An antibody meeting this site on ZapA, a cell division protein from an Acidobacteriota bacterium, faced a chemically mixed surface. A helix set methionines among acidic side chains and a lysine, while nearby loops offered small polar groups and exposed backbone. The problem was to cover the greasy parts without leaving the polar ones short of partners.

The target sequence: MPQDSSNVTNVEIHGLTYAVRSSLEPDVVNKYAAHVEKKMMDVETDEKAPTDSLKVAVLAALNITDEYFSSEGADQSVMRQVLKQVENLEKLIDEALASHA

The starting antibody Fv: VH: DVQLQESGPSLVKPSQTLSLTCSVTGDSVSSNVWSWIRKFPGNRLEYMGYVNTGGKANYNPSLKSRISITRDTSKNQYYLDLNSVTTEDTATYYCANYGLRYWGQGTLVTVSA VL: DIVLTQSPATLSVTPGNSVSLSCRASQSVGKSLHWYQQKSHESPRLLIKFASESLSGIPSRFSGSGSGTDFTLSINSVETEDFGMYFCQQHYESPRTFGGGTKLEIK

Co-folded model of the target and the binder:
Amino acid sequence: MPQDSSNVTNVEIHGLTYAVRSSLEPDVVNKYAAHVEKKMMDVETDEKAPTDSLKVAVLAALNITDEYFSSEGADQSVMRQVLKQVENLEKLIDEALASHA
Amino acid sequence: DVQLQESGPSLVKPSQTLSLTCSVTGDSVSSNVWSWIRKFPGNRLEYMGYVNTGGKANYNPSLKSRISITRDTSKNQYYLDLNSVTTEDTATYYCANYGLRYWGQGTLVTVSA
Amino acid sequence: DIVLTQSPATLSVTPGNSVSLSCRASQSVGKSLHWYQQKSHESPRLLIKFASESLSGIPSRFSGSGSGTDFTLSINSVETEDFGMYFCQQHYESPRTFGGGTKLEIK
Repeated sequence: MPQDSSNVTNVEIHGLTYAVRSSLEPDVVNKYAAHVEKKMMDVETDEKAPTDSLKVAVLAALNITDEYFSSEGADQSVMRQVLKQVENLEKLIDEALASHA
Repeated sequence: DVQLQESGPSLVKPSQTLSLTCSVTGDSVSSNVWSWIRKFPGNRLEYMGYVNTGGKANYNPSLKSRISITRDTSKNQYYLDLNSVTTEDTATYYCANYGLRYWGQGTLVTVSA
Repeated sequence: DIVLTQSPATLSVTPGNSVSLSCRASQSVGKSLHWYQQKSHESPRLLIKFASESLSGIPSRFSGSGSGTDFTLSINSVETEDFGMYFCQQHYESPRTFGGGTKLEIK
């Protein structure tokens, strides 16, 4: 296990700063924050969406929830292809590191 | 529909403070995040900063020592103050929402002696 | 600051022809790149968000592509109402920055 200490990553989402405590690396937390930001901006740019930031955030959360439940049944053949691509990338990285070391 | 309108002086002398008002209709200033942007002669755009739903501001670091963005929720307005202006601050100033979807019409402010 | 470089600075086109406008970022901005149109005496108008996403009320002849550092705005069959300035804008990191713009003008 990585060290038990939590990381605190400060992220800005829709004009507010949040201190996110987690075991995740800062780059991962920043990617999550960017996704939330995008989903809030998607809602905000809809002509009929409310402009109230709280309502925008709730609608963004519903859209993210929809993404989650849609992806839970992900096609097993797609997952197998992803794992194969990861394996191929690992081989290329290993070859590059061996030639460099 | 959200509408934004800038108002303020069109001429400011060097070393003075440039002060502008954005009047918001169709939305509450307190429930969203609001921006200031300016366009210099020559078509260069600069994002200046915003005031958030809690009334706290965030500024472009290039302006941090000179800029203040505030709001008055009872008047449904937010404001730009830019201190110690020079002729290089001559620009068209825009208010806009956080996502830069809705913009005011813009107001030209000239800084000259 | 992330610098956005737009090219060409000026693009002359005969109405009915198609054009592509380029925006290049000094570092990756992922897909956090937006396109604006500004006609004379008007405020900027959002055309494309997040590199390629369309908006209601924007003609379908406008489309965007790209990710990372290289982005393209395409206008198929340019109409006379399309002439004006076009800006890219990144919201990947603070401060938000704009490109220097491309002027689209009649040939």

Residues are numbered sequentially along each chain, not by an antibody convention. All structures were models, and every effect on binding was predicted from their interfaces rather than measured.

In the starting model, heavy-chain CDR-H1 lay along the target's loop from Thr51 to Ser53, while CDR-H2 and CDR-H3 met target Glu12, His14 and Gly15. The light chain faced the target's helix around Lys38, Met41 and Asp42. This antibody was the first baseline, the running best on which each new design was built.

Changing heavy-chain Asn32 to Met and Tyr98 to Ala gave a design that ranked far worse. Asn32 had hydrogen-bonded to target Ser53 and the Thr51 backbone, and Tyr98 had covered target His14 and Gly15 while bonding to Glu37. Neither new side chain could supply those bonds, but the model found no reliable pose, so the damage could not be divided between them.

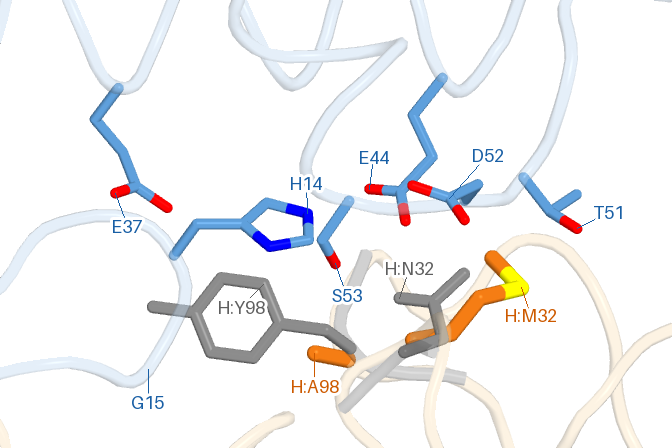
Heavy-chain Tyr98 to Ala and Asn32 to Met, laid onto the baseline pose near target His14, Glu37, Thr51 and Ser53, with old side chains gray, new ones orange and target residues blue. Throughout, dashed lines are the polar contacts of just the one model drawn; the text follows the consensus of the predictions, so the two can differ.

Heavy-chain Thr53 to Asp and Gly99 to Phe, with light-chain Lys31 to Ser, ranked better. In CDR-H3, Gly99 had only grazed target Met41 and Glu44; the phenylalanine rested against both and also reached His14, Glu37 and Met40. Heavy-chain position 53 remained at the margin, and light-chain position 31 had no lasting contact before or after. A ring covering the methionines was the likeliest source of the gain, though it was not tested alone. All three edits entered the baseline.

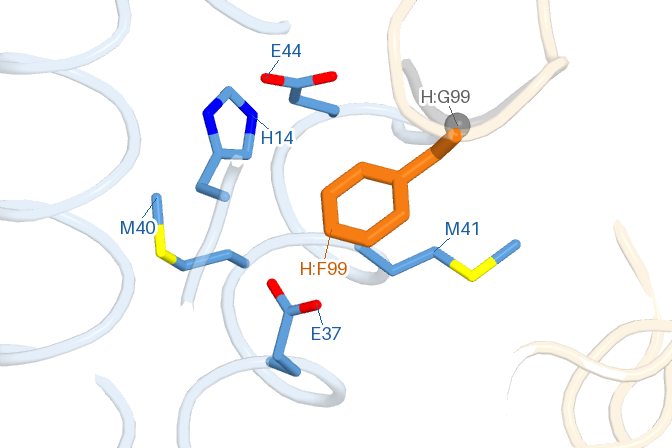
Heavy-chain Gly99 to Phe among target His14, Glu37, Met40, Met41 and Glu44.

A design combining heavy-chain Ser31 to Tyr and Tyr98 to Asn with light-chain His34 to Arg ranked far worse. Ser31 had fitted against target Asp52 and bonded to Ser53, and His34 had leaned on target Met41. No dependable pose emerged. Added bulk at the loop, the missing Tyr98 ring or a charge beside methionine could each have contributed.

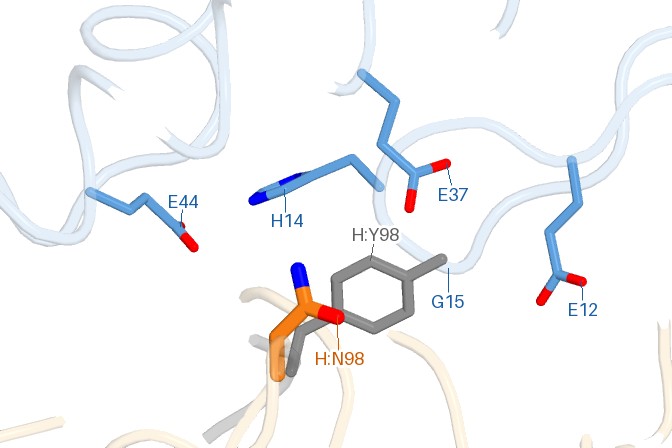
Heavy-chain Tyr98 to Asn beside target Glu12, His14, Gly15 and Glu37.

With heavy-chain Arg101 to Pro and light-chain Phe50 to Ile, the ranking was far worse. Arg101 had rested on target Thr45, and Phe50 on target Lys38 and Met41. The model could not place this antibody with confidence. Proline may have distorted CDR-H3, and isoleucine offered less surface than a ring, but these effects were not separated.

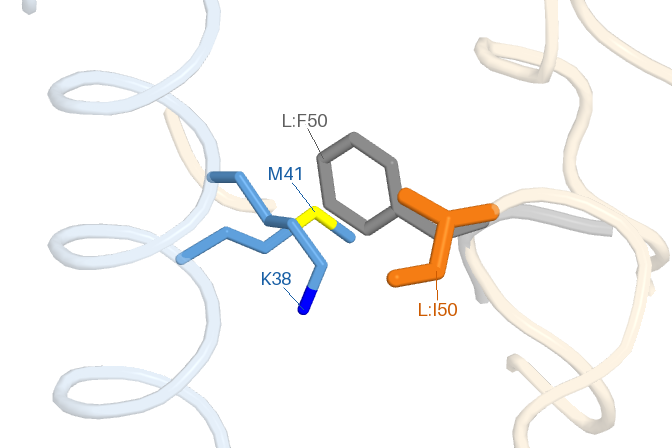
Light-chain Phe50 to Ile, laid onto the baseline pose beside target Lys38 and Met41.

Light-chain Glu93 to Gln, made alone, ranked better and was carried forward. Neither residue at this CDR-L3 position touched the target consistently, so the contacts did not explain the gain. Removing a negative charge might have helped near a largely acidic site.

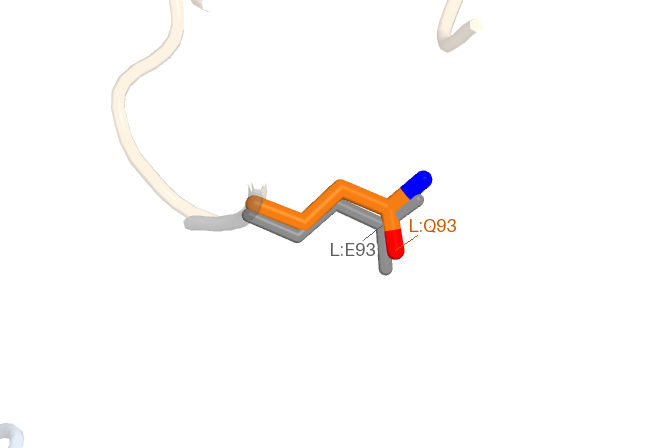
Light-chain Glu93 to Gln, with no target residue close enough to be drawn.

Heavy-chain Asn32 to Lys together with Tyr102 to His ranked worse. The lysine bonded to the target's Pro50 backbone and lay against Asp52, giving up asparagine's bonds to Thr51 and Ser53. Nearby, heavy-chain Asp27 lost its hold on target Thr51, while His102 lacked the tyrosine's faint contact with target Glu44. A short amide seemed to fit this loop more neatly than a long, charged side chain.

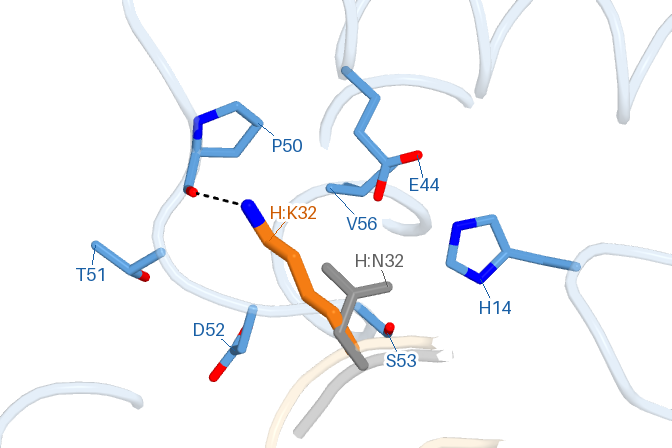
Heavy-chain Asn32 to Lys along target Pro50, Thr51, Asp52 and Ser53.

The pairing of heavy-chain Gly54 to Ser and light-chain Ser32 to Thr ranked better, and both edits joined the baseline. Ser54 merely brushed target Leu16, and light-chain position 32 stayed out of steady contact. The clearer changes were next door in CDR-H2, where heavy-chain Asn52 settled against target Leu16 and heavy-chain Asp53 bonded to target Ser53. Replacing a flexible glycine may have steadied that loop.

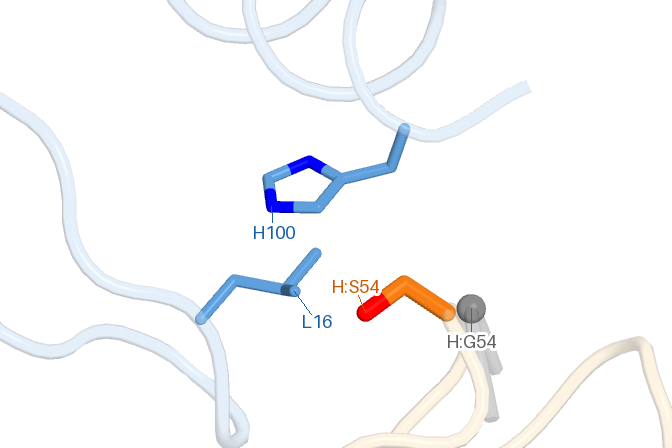
Heavy-chain Gly54 to Ser near target Leu16 and His100.

Heavy-chain Asn97 to Asp with Phe99 to Trp ranked far worse. Asn97 had hydrogen-bonded to target Glu44; aspartate lost that contact and brought a like charge. Tryptophan kept the phenylalanine's contacts and bonded to Glu44 itself, but heavy-chain Ser31 lost its packing on target Asp52 and its backbone pairing with Ser53. Repulsion or the larger ring may have shifted the fit.

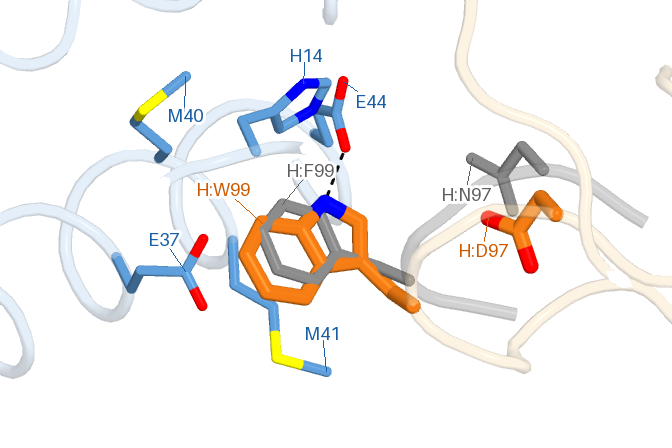
Heavy-chain Phe99 to Trp and Asn97 to Asp near target His14, Met40, Met41 and Glu44.

The combination of heavy-chain Asn52 to Glu, Asn97 to Arg and Phe99 to Trp also ranked far worse. Arg97 formed a salt bridge with target Glu44, yet Glu52 lost asparagine's bond to the target's Gly15 backbone, Trp99 missed target Met40, and heavy-chain Asp27 left target Thr51. Tryptophan had now fared badly beside either charge at position 97, which suggested, without proving, that it was too large.

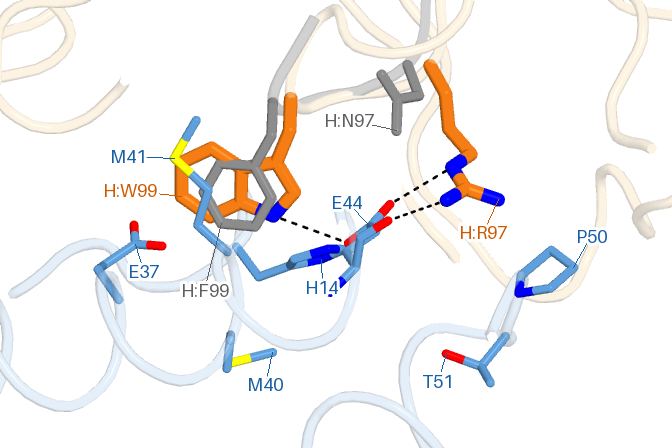
Heavy-chain Phe99 to Trp and Asn97 to Arg near target Met40, Met41, Glu44 and Thr51.

On its own, heavy-chain Tyr50 to Thr ranked worse. The tyrosine had lain over target Gly15 and hydrogen-bonded to Glu12, and threonine reached neither. Heavy-chain Asn52 and Asp53 also lost their respective contacts with target Leu16 and Ser53. The long aromatic side chain appeared to support this whole stretch of CDR-H2.

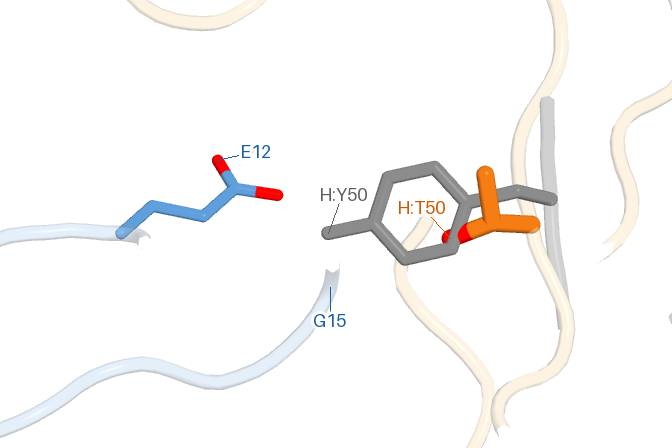
Heavy-chain Tyr50 to Thr opposite target Glu12 and Gly15.

Heavy-chain Tyr50 to Leu and Asn97 to Tyr, plus light-chain Glu53 to Asp, ranked worse. Leucine still covered target Gly15 but could not bond to Glu12, and Tyr97 touched target Glu44 without asparagine's hydrogen bond. The light-chain aspartate preserved both the salt bridge with target Lys38 and the unfavorable closeness to Asp42. Suspicion therefore fell mainly on the heavy-chain edits.

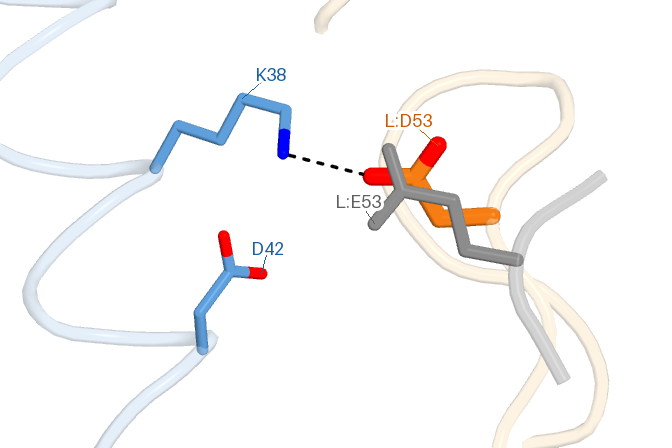
Light-chain Glu53 to Asp near target Lys38 and Asp42.

The single edit of heavy-chain Phe99 to Lys ranked far worse and left no trustworthy pose. Lysine might have seemed a natural partner for target Glu37 and Glu44, but the phenylalanine had also covered Met40, Met41 and His14. This hollow apparently needed a broad nonpolar face more than a complementary charge.

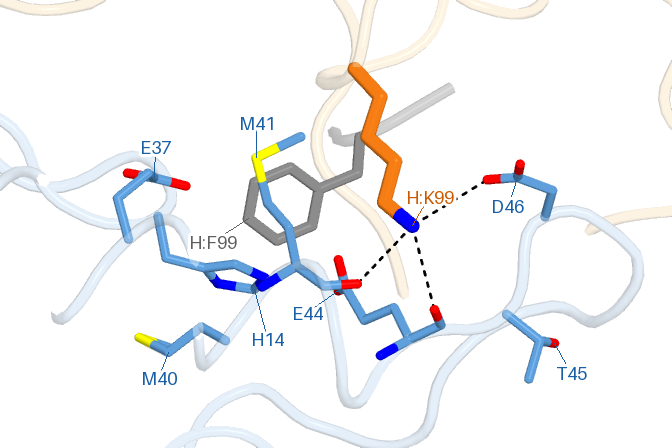
Heavy-chain Phe99 to Lys among target His14, Glu37, Met40, Met41 and Glu44.

When heavy-chain Ala57 to Thr accompanied Phe99 to Leu, the design ranked far worse. Position 57 made no steady contact in either form. Leucine retained target Met41 and Glu44 but fell short of His14, Glu37 and Met40, and heavy-chain Asn97 lost its bond to Glu44. Hydrophobicity alone was probably insufficient without the ring's reach.

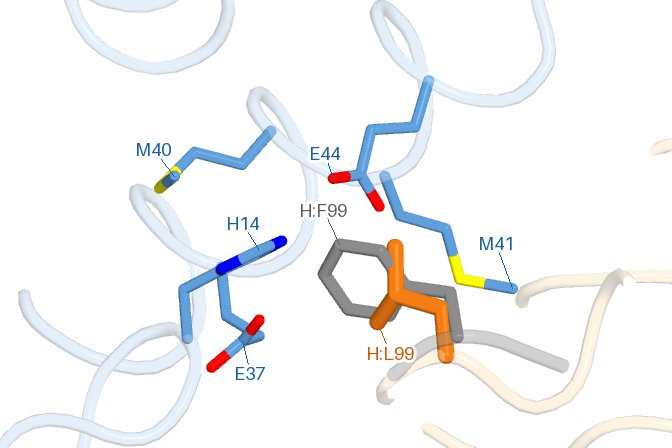
Heavy-chain Phe99 to Leu facing target His14, Glu37, Met40, Met41 and Glu44.

Heavy-chain Ser54 to Ala and Tyr98 to Phe left the ranking about the same, so the baseline stood. Alanine skimmed target Leu16 as serine had. Phenylalanine kept the packing on target His14 and Gly15, while losing the tyrosine's contact with Glu37 and its hydrogen bond, which in this baseline went to Glu12. The ring seemed to matter more than its hydroxyl.

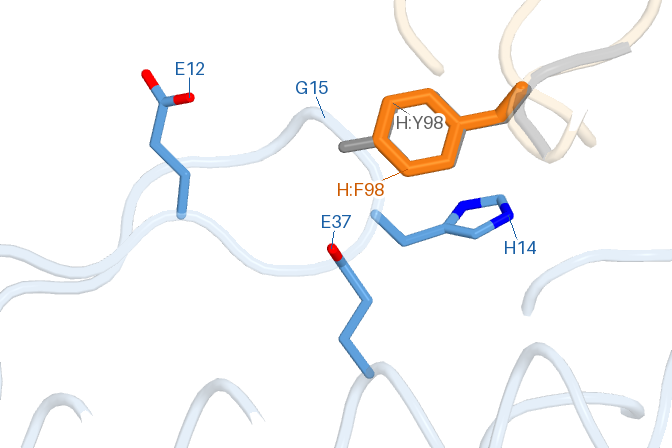
Heavy-chain Tyr98 to Phe beside target Glu12, His14, Gly15 and Glu37.

Heavy-chain Asp27 to Ile ranked about level with the baseline and was not kept. Isoleucine gave up the hydrogen bond to target Thr51 but rested on both Thr51 and Asp52, while heavy-chain Asn32 switched its bond from target Ser53 to Glu44. Extra packing may have offset the lost polar contact.

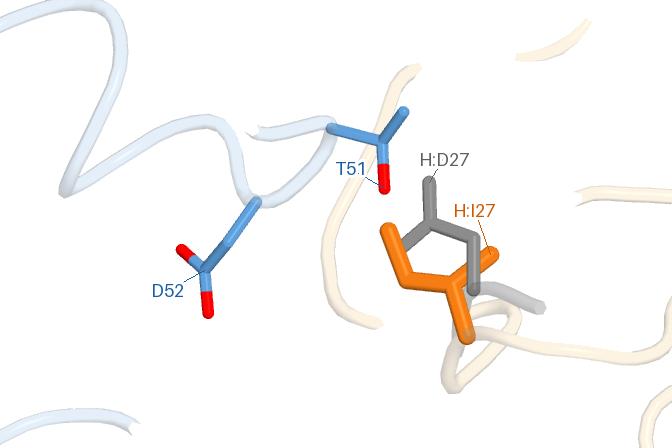
Heavy-chain Asp27 to Ile against target Thr51 and Asp52.

Heavy-chain Ser31 to Ile and Asp53 to Thr, with light-chain Phe50 to Ile, ranked worse. Ile31 preserved the backbone pairing with target Ser53 but lost serine's additional bond to it, and Thr53 lost aspartate's bond to the same target residue. Light-chain Ile50 touched target Lys38 but no longer Met41. Several modest losses probably added up. A pose survived, so this isoleucine did not by itself necessarily abolish one.

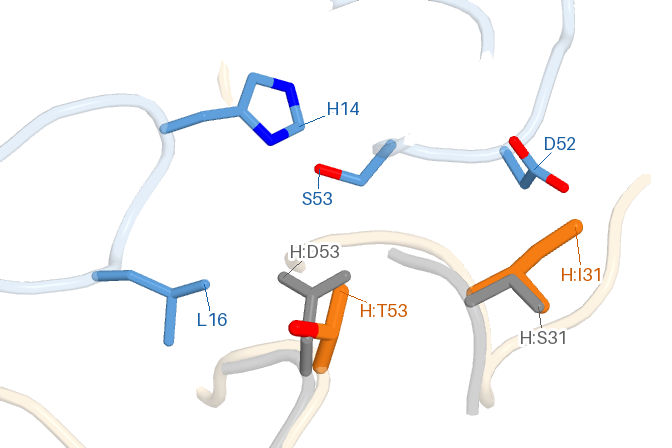
Heavy-chain Ser31 to Ile and Asp53 to Thr near target Leu16, Asp52 and Ser53.

Heavy-chain Ser54 to Arg made no real difference to the ranking, and serine stayed. Arginine lay more fully against target Leu16, but heavy-chain Asp53 lost its bond to target Ser53. With alanine also tolerated, this edge position seemed to have little preference among the side chains tried.

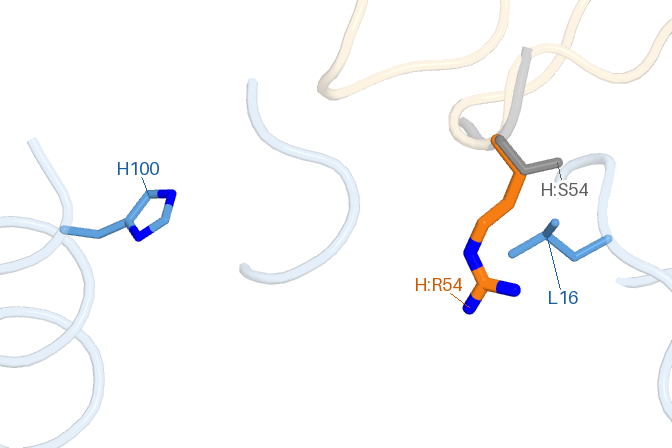
Heavy-chain Ser54 to Arg near target Leu16 and His100.

The best design overall carried heavy-chain Thr53 to Asp, Gly54 to Ser and Gly99 to Phe, with light-chain Lys31 to Ser, Ser32 to Thr and Glu93 to Gln. It ranked far better than the start, and its interface was predicted with confidence.

Its sequence: VH: DVQLQESGPSLVKPSQTLSLTCSVTGDSVSSNVWSWIRKFPGNRLEYMGYVNDSGKANYNPSLKSRISITRDTSKNQYYLDLNSVTTEDTATYYCANYFLRYWGQGTLVTVSA VL: DIVLTQSPATLSVTPGNSVSLSCRASQSVGSTLHWYQQKSHESPRLLIKFASESLSGIPSRFSGSGSGTDFTLSINSVETEDFGMYFCQQHYQSPRTFGGGTKLEIK

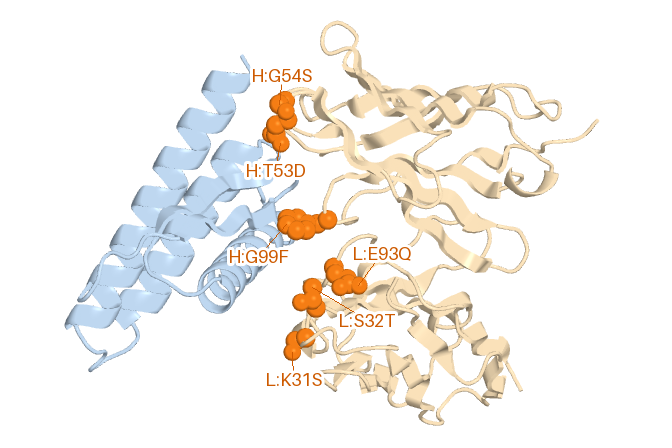
The whole final complex, with the target pale blue, the antibody pale orange and side chains that differ from the start shown as orange spheres.

The predictions favored an aromatic core bordered by short polar side chains. The target's hollow around His14, Met40 and Met41 was best filled by phenylalanine at heavy-chain 99; designs with lysine, leucine or tryptophan there ranked far worse, though only lysine was tested alone. Target His14 and Gly15 suited a ring at heavy-chain 98, with or without a hydroxyl, and target Glu12 suited the tyrosine at heavy-chain 50. On the helix, the favored designs kept light-chain Phe50 over target Lys38 and Met41, and paired light-chain Lys49 and Glu53 with target Asp42 and Lys38, respectively.

Around that core, the predictions favored retaining heavy-chain Ser31 and Asn32 for the target's Thr51 to Ser53 loop, heavy-chain Asn52 for the target's Gly15 backbone, and heavy-chain Asn97 for target Glu44, although edits at these positions always came with others. Heavy-chain positions 27 and 54 allowed more freedom, and glutamine was preferred to glutamate at light-chain 93. The changes to avoid were shrinking the central rings and replacing the compact hydrogen-bonding residues with bulky or charged ones, even where a new salt bridge was on offer.